The target is the A chain of daboiatoxin, an acidic phospholipase A2 from the venom of Daboia siamensis. Its site combines a largely hydrophobic pocket, formed by helices and neighbouring loops, with several charged side chains.

Target sequence: NFFQFAEMIVKMTGKEAVHSYAIYGCYCGWGGQGKPQDATDRCCFVHDCCYGTVNDCNPKMATYSYSFENGDIVCGDNNLCLKTVCECDRAAAICLGQNVNTYDKNYENYAISHCTEESEQC

Starting antibody Fv: VH: QVQLVQSGAEVKKPGASVKVSCKGSGYTFTSHYIHWVRQAPGQRLEWIGEILPEDGDTKYNQKFKGRVTLTVDISASTAYMELSSLRSEDTAVYYCARIPMDLTEEESEDIWGQGTLVTVSS VL: DVVMTQSPLSLPVTPGEPASISCRSSQSLETQKFGNLLNWYLQKPGQSPQLLIYGASNRYSGVPDRFSGSGSGTDFTLKISRVEAEDVGVYYCMQFLQAPFTFGQGTKVEIK

This is the structural model for those sequences.
Amino acid sequence: NFFQFAEMIVKMTGKEAVHSYAIYGCYCGWGGQGKPQDATDRCCFVHDCCYGTVNDCNPKMATYSYSFENGDIVCGDNNLCLKTVCECDRAAAICLGQNVNTYDKNYENYAISHCTEESEQC
Amino acid sequence: QVQLVQSGAEVKKPGASVKVSCKGSGYTFTSHYIHWVRQAPGQRLEWIGEILPEDGDTKYNQKFKGRVTLTVDISASTAYMELSSLRSEDTAVYYCARIPMDLTEEESEDIWGQGTLVTVSS
Amino acid sequence: DVVMTQSPLSLPVTPGEPASISCRSSQSLETQKFGNLLNWYLQKPGQSPQLLIYGASNRYSGVPDRFSGSGSGTDFTLKISRVEAEDVGVYYCMQFLQAPFTFGQGTKVEIK
Repeated sequence: NFFQFAEMIVKMTGKEAVHSYAIYGCYCGWGGQGKPQDATDRCCFVHDCCYGTVNDCNPKMATYSYSFENGDIVCGDNNLCLKTVCECDRAAAICLGQNVNTYDKNYENYAISHCTEESEQC
Repeated sequence: QVQLVQSGAEVKKPGASVKVSCKGSGYTFTSHYIHWVRQAPGQRLEWIGEILPEDGDTKYNQKFKGRVTLTVDISASTAYMELSSLRSEDTAVYYCARIPMDLTEEESEDIWGQGTLVTVSS
Repeated sequence: DVVMTQSPLSLPVTPGEPASISCRSSQSLETQKFGNLLNWYLQKPGQSPQLLIYGASNRYSGVPDRFSGSGSGTDFTLKISRVEAEDVGVYYCMQFLQAPFTFGQGTKVEIK
């Protein structure tokens, strides 16, 4: 769910999840259009695509089982849908952490009107 | 046990400045945003700005830009709000607060200072 | 700036009866990754504000279950199933989607 994803982001990036990623670039926030603006925005693009593969539960609201072990996120779900959602969130949090050094504050609260290029396909 | 304790009431003349202090205790001061919010008599709450102590990152409400400065003294676990060029319209109770915006359980604490009345009169 | 509009502005209630407060934002507060970025606060007479509901629908620790939040996008509601004397004060919604973070006008709840 939203709270579980936010916790993963904090652990992997050291940044507050909502302050930093609720609205960022073209794909962190509003469902997205255009091209991802940077590596951080591409993490959000891939996460959106990953959620698009989920059919049997609500990825935003589904509560899955997970833990933190040795700096890694470990998904432990029994249900295929919950496992898929957890792996989507895990991959995105890791991606955001790997790209935190190029995080650009100019993309915070980025206007969707700047996202005018042809939308990238999953 | 988590507390924000503010400095006492102030009476100022128009054109002067005021500096309100906010001392945090019972938590890791450097890792959490401090927000400043004011409330004029009979009016709604109004957000002034925020500061993250560990790197000095600030955001200001544009309404106050140029007149407000947020700072911290990490060694004293104290945040400061300075408002300059005071007008009678600045008469209000000024609050410092931790506002839960990160959606994680460990970061979800709602803590407000007791408020500091600043009165601006000729 | 995101404008927050509350109704009613004044709400006299009989103890034990339900109360409902509406909050409307000038733009959607719903984000794809973190849901609705809206909090509800109560400011009791002579006190600092205190959080009741975060993320539109989640009760803050220690808040009685008679308080509930609902809504999405631009339209949000705080409900009190049975108002008690300790519930008097001014209720505010607040958006934290984008700075400047903004509050509604407040709804004054008082016992009639």

Binder residues are marked HC (heavy chain) or LC (light chain), unmarked residues belong to the target, and numbering is sequential along each chain. All structures and changes in binding are computed predictions, not measurements. Each step applies its swaps to the baseline, the best design so far, and they are carried forward only where stated.

The first variant, with HC Met101 to Asp and LC Lys33 to Arg, is predicted to associate less readily than the baseline. LC Arg33 keeps the lysine's hydrogen bond to His47 and salt bridge with Asp48, adding bonds to the backbone of Tyr27 and Cys44. HC Asp101 replaces a side chain that grazes Val18 and His19 with a negative charge beside Glu16. Repulsion may contribute, but neither swap is isolated.

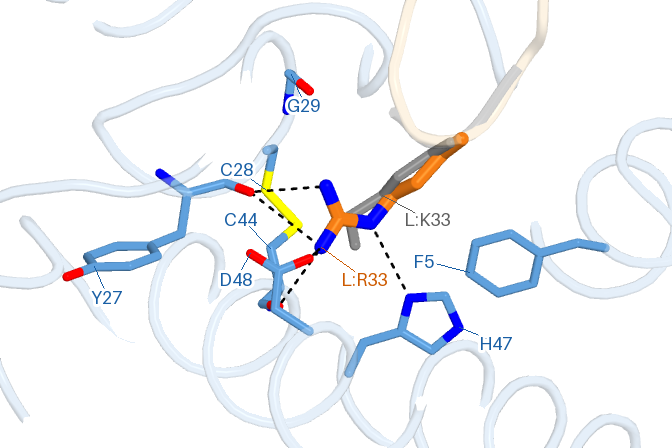
LC Lys33 to Arg near His47 and Asp48, with the old side chain gray, the new one orange and target residues blue. Dashes in these pictures mark polar contacts in a single prediction; the text goes by what most predictions agree on, which may be fewer bonds.

Step 2 combines HC Tyr33 to Asn, LC Asn58 to Val and LC Leu97 to Tyr, and the modelled hold is looser. Both LC positions keep their partners, and LC Tyr97 adds a hydrogen bond to Trp30. HC Asn33 trades aromatic packing against Glu16 for a hydrogen bond, while HC Asp57 loses its salt bridge with Lys105. These losses may outweigh the gains.

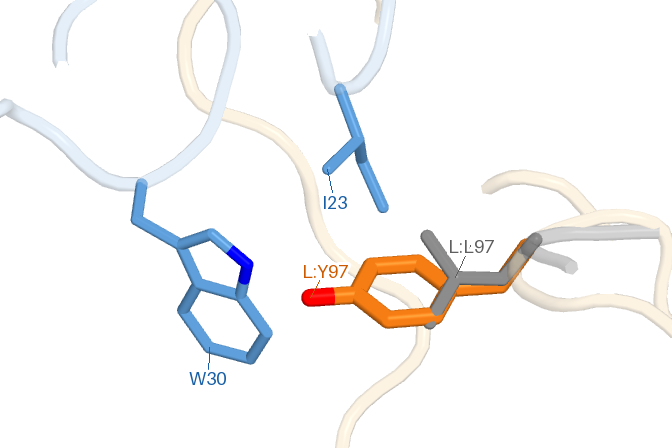
LC Leu97 to Tyr beside Ile23 and Trp30.

With HC Thr104 to Trp and LC Asn58 to Ile, the target is expected to be held about equally tightly. HC residue 104 shifts from Ala6 and Glu7 to Phe3, Ala6 and Val18, and LC Ile58 stays against Phe3. HC Leu103 leaves Phe3 and Val18, so the indole seems to replace existing packing.

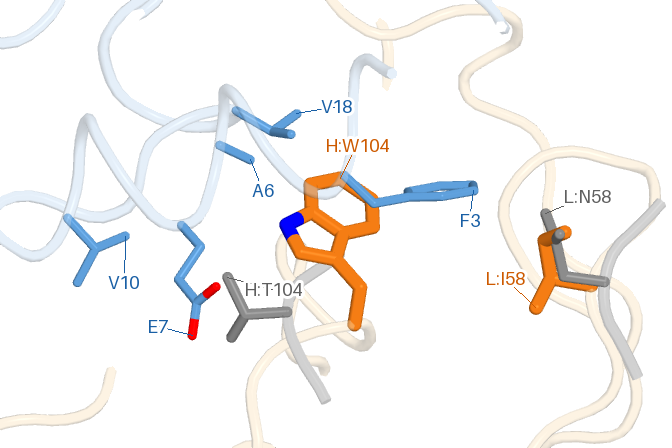
HC Thr104 to Trp and LC Asn58 to Ile, with Phe3, Ala6 and Val18.

Predicted affinity after HC Ser31 to Arg and LC Phe34 to Tyr stands far below that of the baseline. No reliable pose emerges, so the new contacts are unknown. In the baseline, HC Ser31 has no steady partner, whereas LC Phe34 nestles among Ala6, Ile9, Ala17, Val18, Tyr21 and Ala22. This nonpolar pocket may tolerate an added hydroxyl poorly.

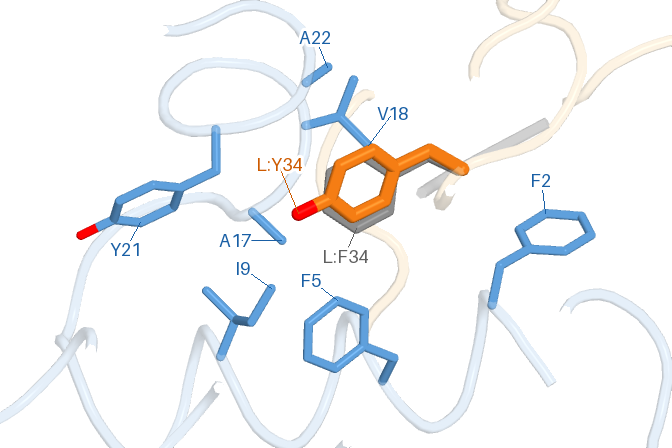
LC Phe34 to Tyr among Phe5, Ile9, Val18 and Tyr21.

If the binder takes on HC Tyr33 to Asn, LC Phe34 to Lys and LC Gln98 to Leu, its engagement is predicted to be severely impaired. The binder's placement becomes uncertain. A charge in place of the pocket-filling ring is a plausible cause, although the HC Tyr33 ring against Glu16 and His19 goes too. LC Gln98 only brushes Asn109 beforehand.

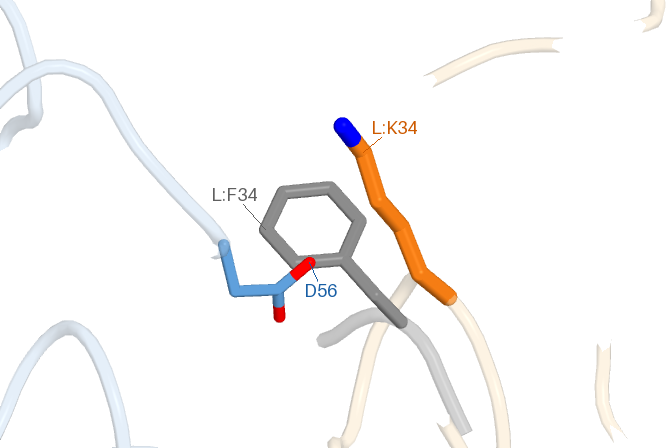
LC Phe34 to Lys with Asp56, the old binder laid onto the new pose.

The variant with HC Met101 to His and LC Asn58 to Thr is predicted to associate about as readily as the baseline. HC His101 sits more fully against Val18 and His19, but LC Thr58 scarcely reaches Phe3 and HC Leu103 loses its packing. The effects may cancel.

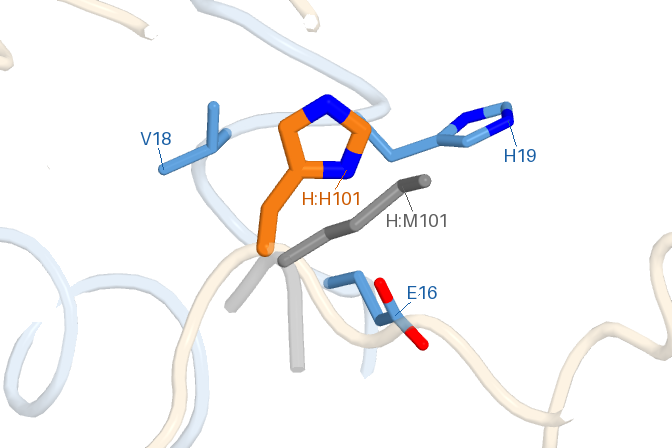
HC Met101 to His beside Glu16, Val18 and His19.

Step 7 pairs HC Met101 to Thr with HC Leu103 to Phe, leaving the modelled hold about the same. HC Thr101 gains a hydrogen bond to Glu16, and HC Phe103 adds Ala6 to the leucine's partners, Phe3 and Val18. Possible offsets are that HC Thr104 leaves Ala6 and HC Glu107 approaches the like-charged Glu16.

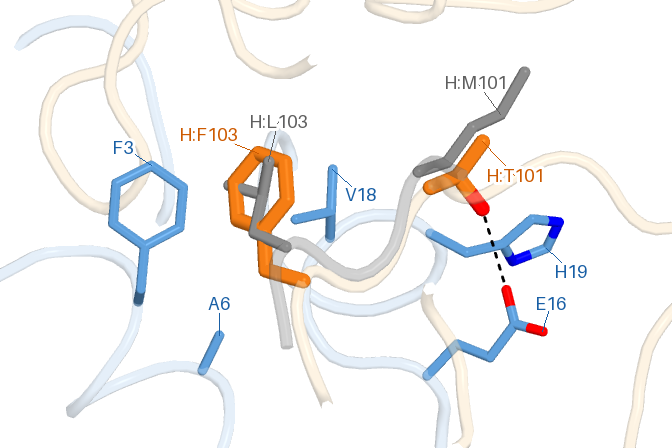
HC Leu103 to Phe and HC Met101 to Thr, with Phe3, Glu16 and Val18.

Should HC Glu50 to Leu and LC Leu37 to Met be adopted, the target is expected to be held far more weakly. The model yields no dependable pose. In the baseline, HC Glu50 hydrogen-bonds to His19 and LC Leu37 rests on Val18. A leucine side chain cannot supply that bond, though either swap could be responsible.

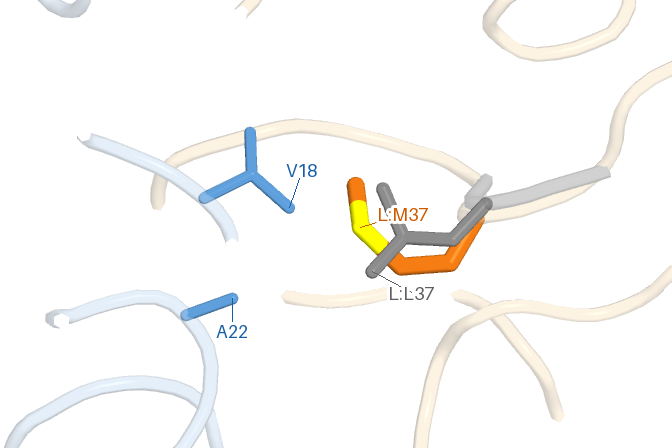
LC Leu37 to Met near Val18 and Ala22.

Computed affinity after LC Thr31 to Tyr and LC Phe34 to Met falls far below the baseline, again without a trustworthy pose. Methionine is hydrophobic but may fill the pocket less well than a flat, rigid ring. Tyrosine could also crowd the spot where LC Thr31 skims Ala22, Ile23 and Gly29.

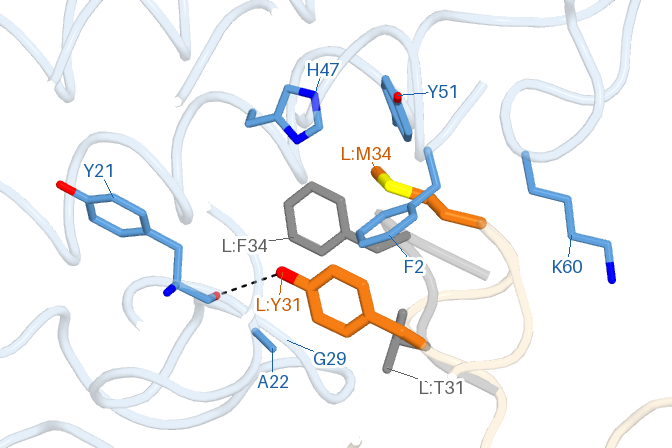
LC Phe34 to Met and LC Thr31 to Tyr with Tyr21, Ala22 and Gly29, the old binder laid onto the new pose.

If the binder takes on HC Thr104 to Ser and LC Phe96 to Tyr, its predicted engagement is slightly enhanced. HC Ser104 keeps Glu7 but loses Ala6, and LC Tyr96 lies against Val18 as the phenylalanine does. HC Met101 replaces HC Leu103 on Val18. These small shifts do not clearly explain the gain. Both swaps enter the baseline.

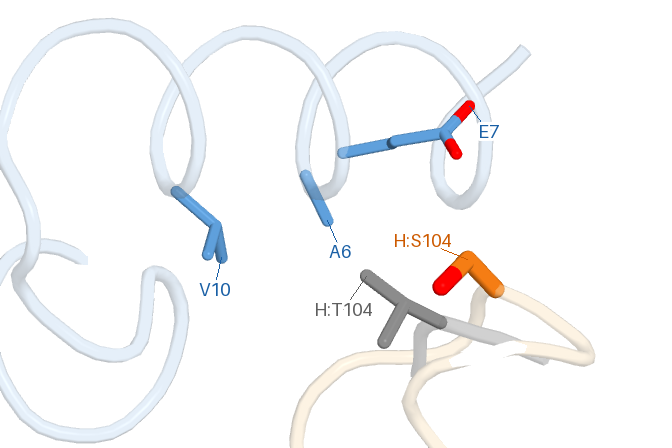
HC Thr104 to Ser beside Ala6, Glu7 and Val10.

The variant with LC Gln32 to Ser and LC Lys33 to Tyr is modelled to associate about as readily as the baseline. LC Ser32 keeps the backbone-to-backbone bond with Gly29 and trades a bond to Lys60 for one to the Trp30 backbone. LC Tyr33 exchanges the Asp48 salt bridge for a hydrogen bond and adds packing against Cys28 and His47, which may compensate.

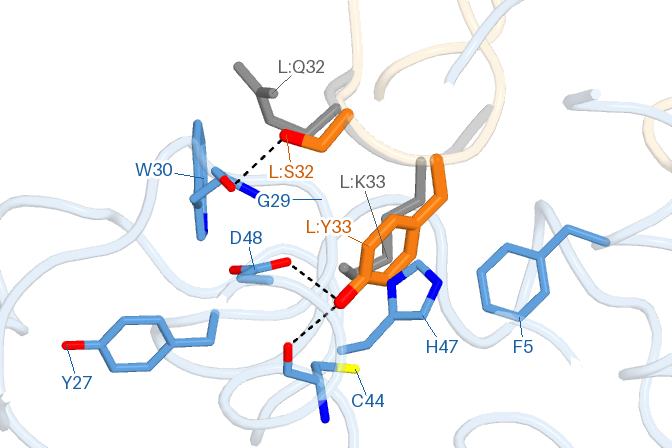
LC Lys33 to Tyr and LC Gln32 to Ser, with Gly29, His47 and Asp48.

Step 12 brings HC Met101 to Arg, HC Leu103 to Tyr and LC Lys33 to Arg, and the predicted hold is far looser. HC Arg101 adds His19 to its Val18 contact, but HC Tyr103 leaves Phe3 and HC Asp102 loses its bond to the Ala17 backbone, suggesting a displaced CDR-H3 loop. LC Arg33 repeats its extra bonds from step 1, again in a poorer variant.

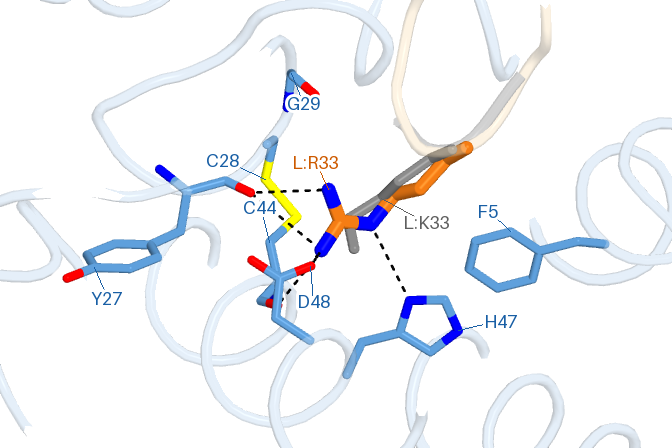
LC Lys33 to Arg among Tyr27, Cys44, His47 and Asp48.

With HC Asp102 to Lys and LC Gln98 to Thr, the target is expected to be held more weakly. Lysine might seem a better neighbour for Glu16, yet it finds no steady partner, forfeiting the aspartate's packing there and its bond to the Ala17 backbone. LC residue 98 still only grazes Asn109. The backbone bond may matter more than charge matching.

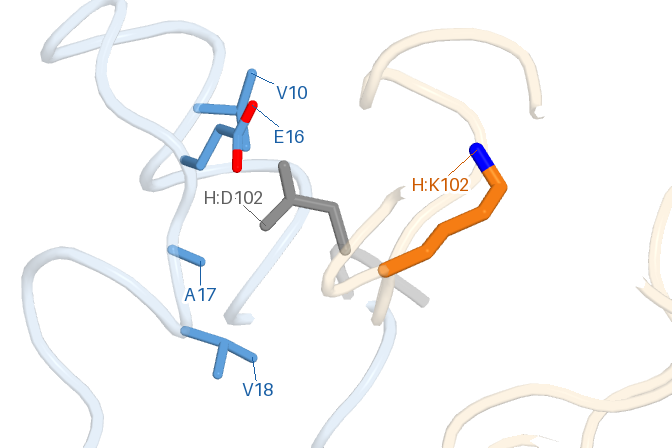
HC Asp102 to Lys near Glu16, Ala17 and Val18.

Predicted affinity after LC Thr31 to His, LC Gln32 to Ser and LC Leu97 to Thr lies far below the baseline, and the pose is unresolved. Because LC Ser32 is tolerated in step 11, likelier causes are added bulk at LC position 31 or loss of the leucine against Ile23 and Trp30.

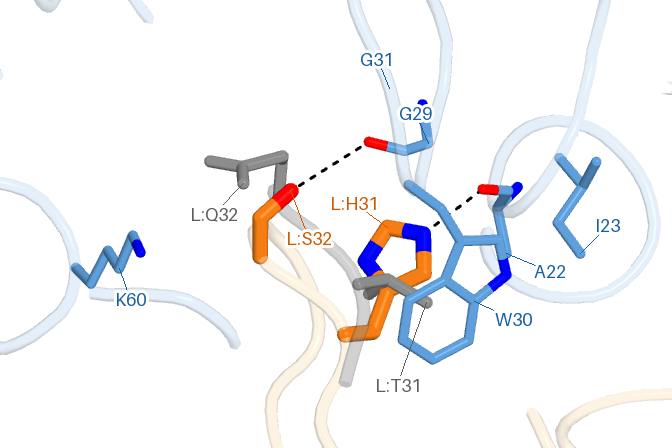
LC Gln32 to Ser and LC Thr31 to His, with Ile23, Gly29 and Trp30.

If the binder takes on HC Pro100 to Asp and HC Ser104 to Thr, its engagement is predicted to be enhanced. HC Pro100 has no steady contact, whereas the aspartate sits near the like-charged Glu16. The restored HC Thr104 meets Phe3 instead of Glu7, and HC Asp102 gains Val18. The contacts offer no clear explanation, though removing proline may let the loop settle differently. Both swaps are carried forward.

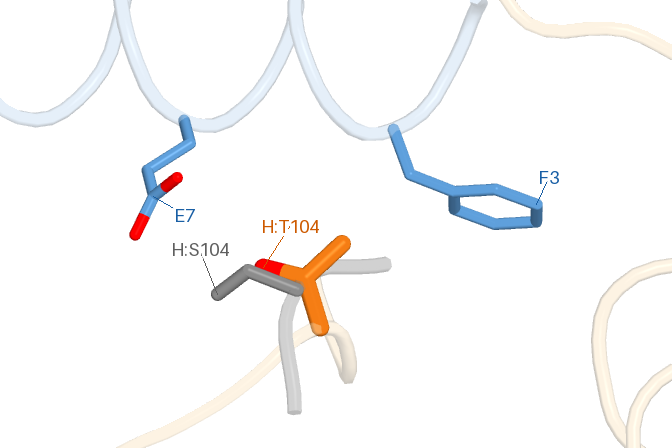
HC Ser104 to Thr with Phe3 and Glu7.

Applied to this baseline, LC Gln32 to Ser and LC Lys33 to Tyr give a variant predicted to associate about as readily. As in step 11, the Gly29 backbone bond survives, and wider packing and a hydrogen bond appear to stand in for the Asp48 salt bridge.

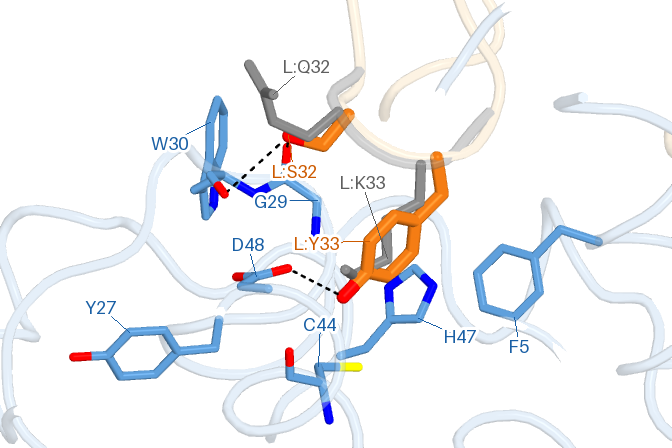
LC Lys33 to Tyr and LC Gln32 to Ser, with Trp30, Cys44 and Asp48.

Step 17 combines HC Met101 to Thr, HC Leu103 to Tyr and HC Ser108 to Asp, and the modelled hold is tighter. HC Thr101 keeps Val18 and trades His19 packing for a hydrogen bond to Glu16, while the charge of HC Asp102 no longer crowds Glu16. HC Tyr103 just reaches Phe3, where the leucine has no steady contact, and HC position 108 remains without a partner. HC Thr101 also appears in the neutral step 7, so it cannot take sole credit. All three swaps are kept.

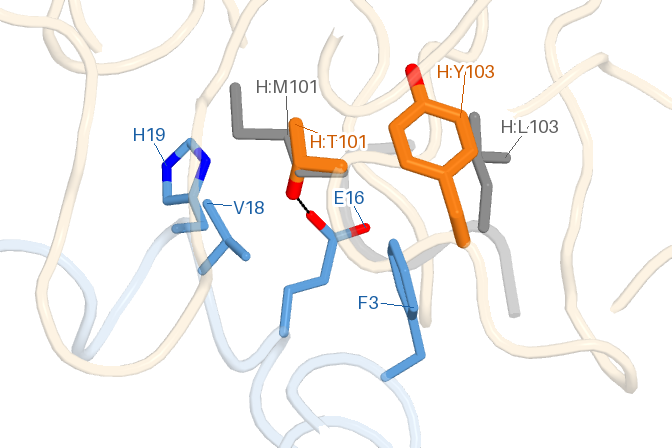
HC Met101 to Thr and HC Leu103 to Tyr, with Phe3, Glu16 and Val18.

This design is the overall best, with a confidently modelled interface and predicted binding far better than the start. It differs by HC Asp100, HC Thr101, HC Tyr103, HC Asp108 and LC Tyr96.

Final sequence: VH: QVQLVQSGAEVKKPGASVKVSCKGSGYTFTSHYIHWVRQAPGQRLEWIGEILPEDGDTKYNQKFKGRVTLTVDISASTAYMELSSLRSEDTAVYYCARIDTDYTEEEDEDIWGQGTLVTVSS VL: DVVMTQSPLSLPVTPGEPASISCRSSQSLETQKFGNLLNWYLQKPGQSPQLLIYGASNRYSGVPDRFSGSGSGTDFTLKISRVEAEDVGVYYCMQYLQAPFTFGQGTKVEIK

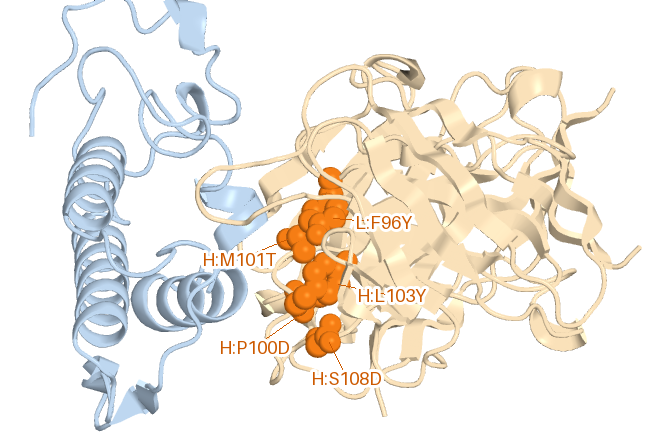
The whole final complex, with the target pale blue, the binder pale orange and side chains that differ from the start as orange spheres.

The predictions favor a binder anchored by CDR-L1. LC Phe34 fills the hydrophobic pocket, lysine or tyrosine at LC position 33 reaches His47 and Asp48, and the backbone of LC residue 32 pairs with Gly29. Around this anchor, they favor keeping LC Leu37 and an aromatic LC residue 96 on Val18, LC Leu97 on Ile23 and Trp30, and HC Tyr33 and HC Glu50 at His19. In CDR-H3, they favor short polar side chains at HC positions 100 to 102, with hydrogen bonds to Glu16 and the neighbouring backbone.

Changes to avoid, each seen only alongside other swaps, include replacing LC Phe34 or HC Glu50, placing a ring at LC position 31, introducing arginine at LC position 33, and adding positive charge at HC position 101 or 102. Extra contacts alone do not reliably improve predicted binding.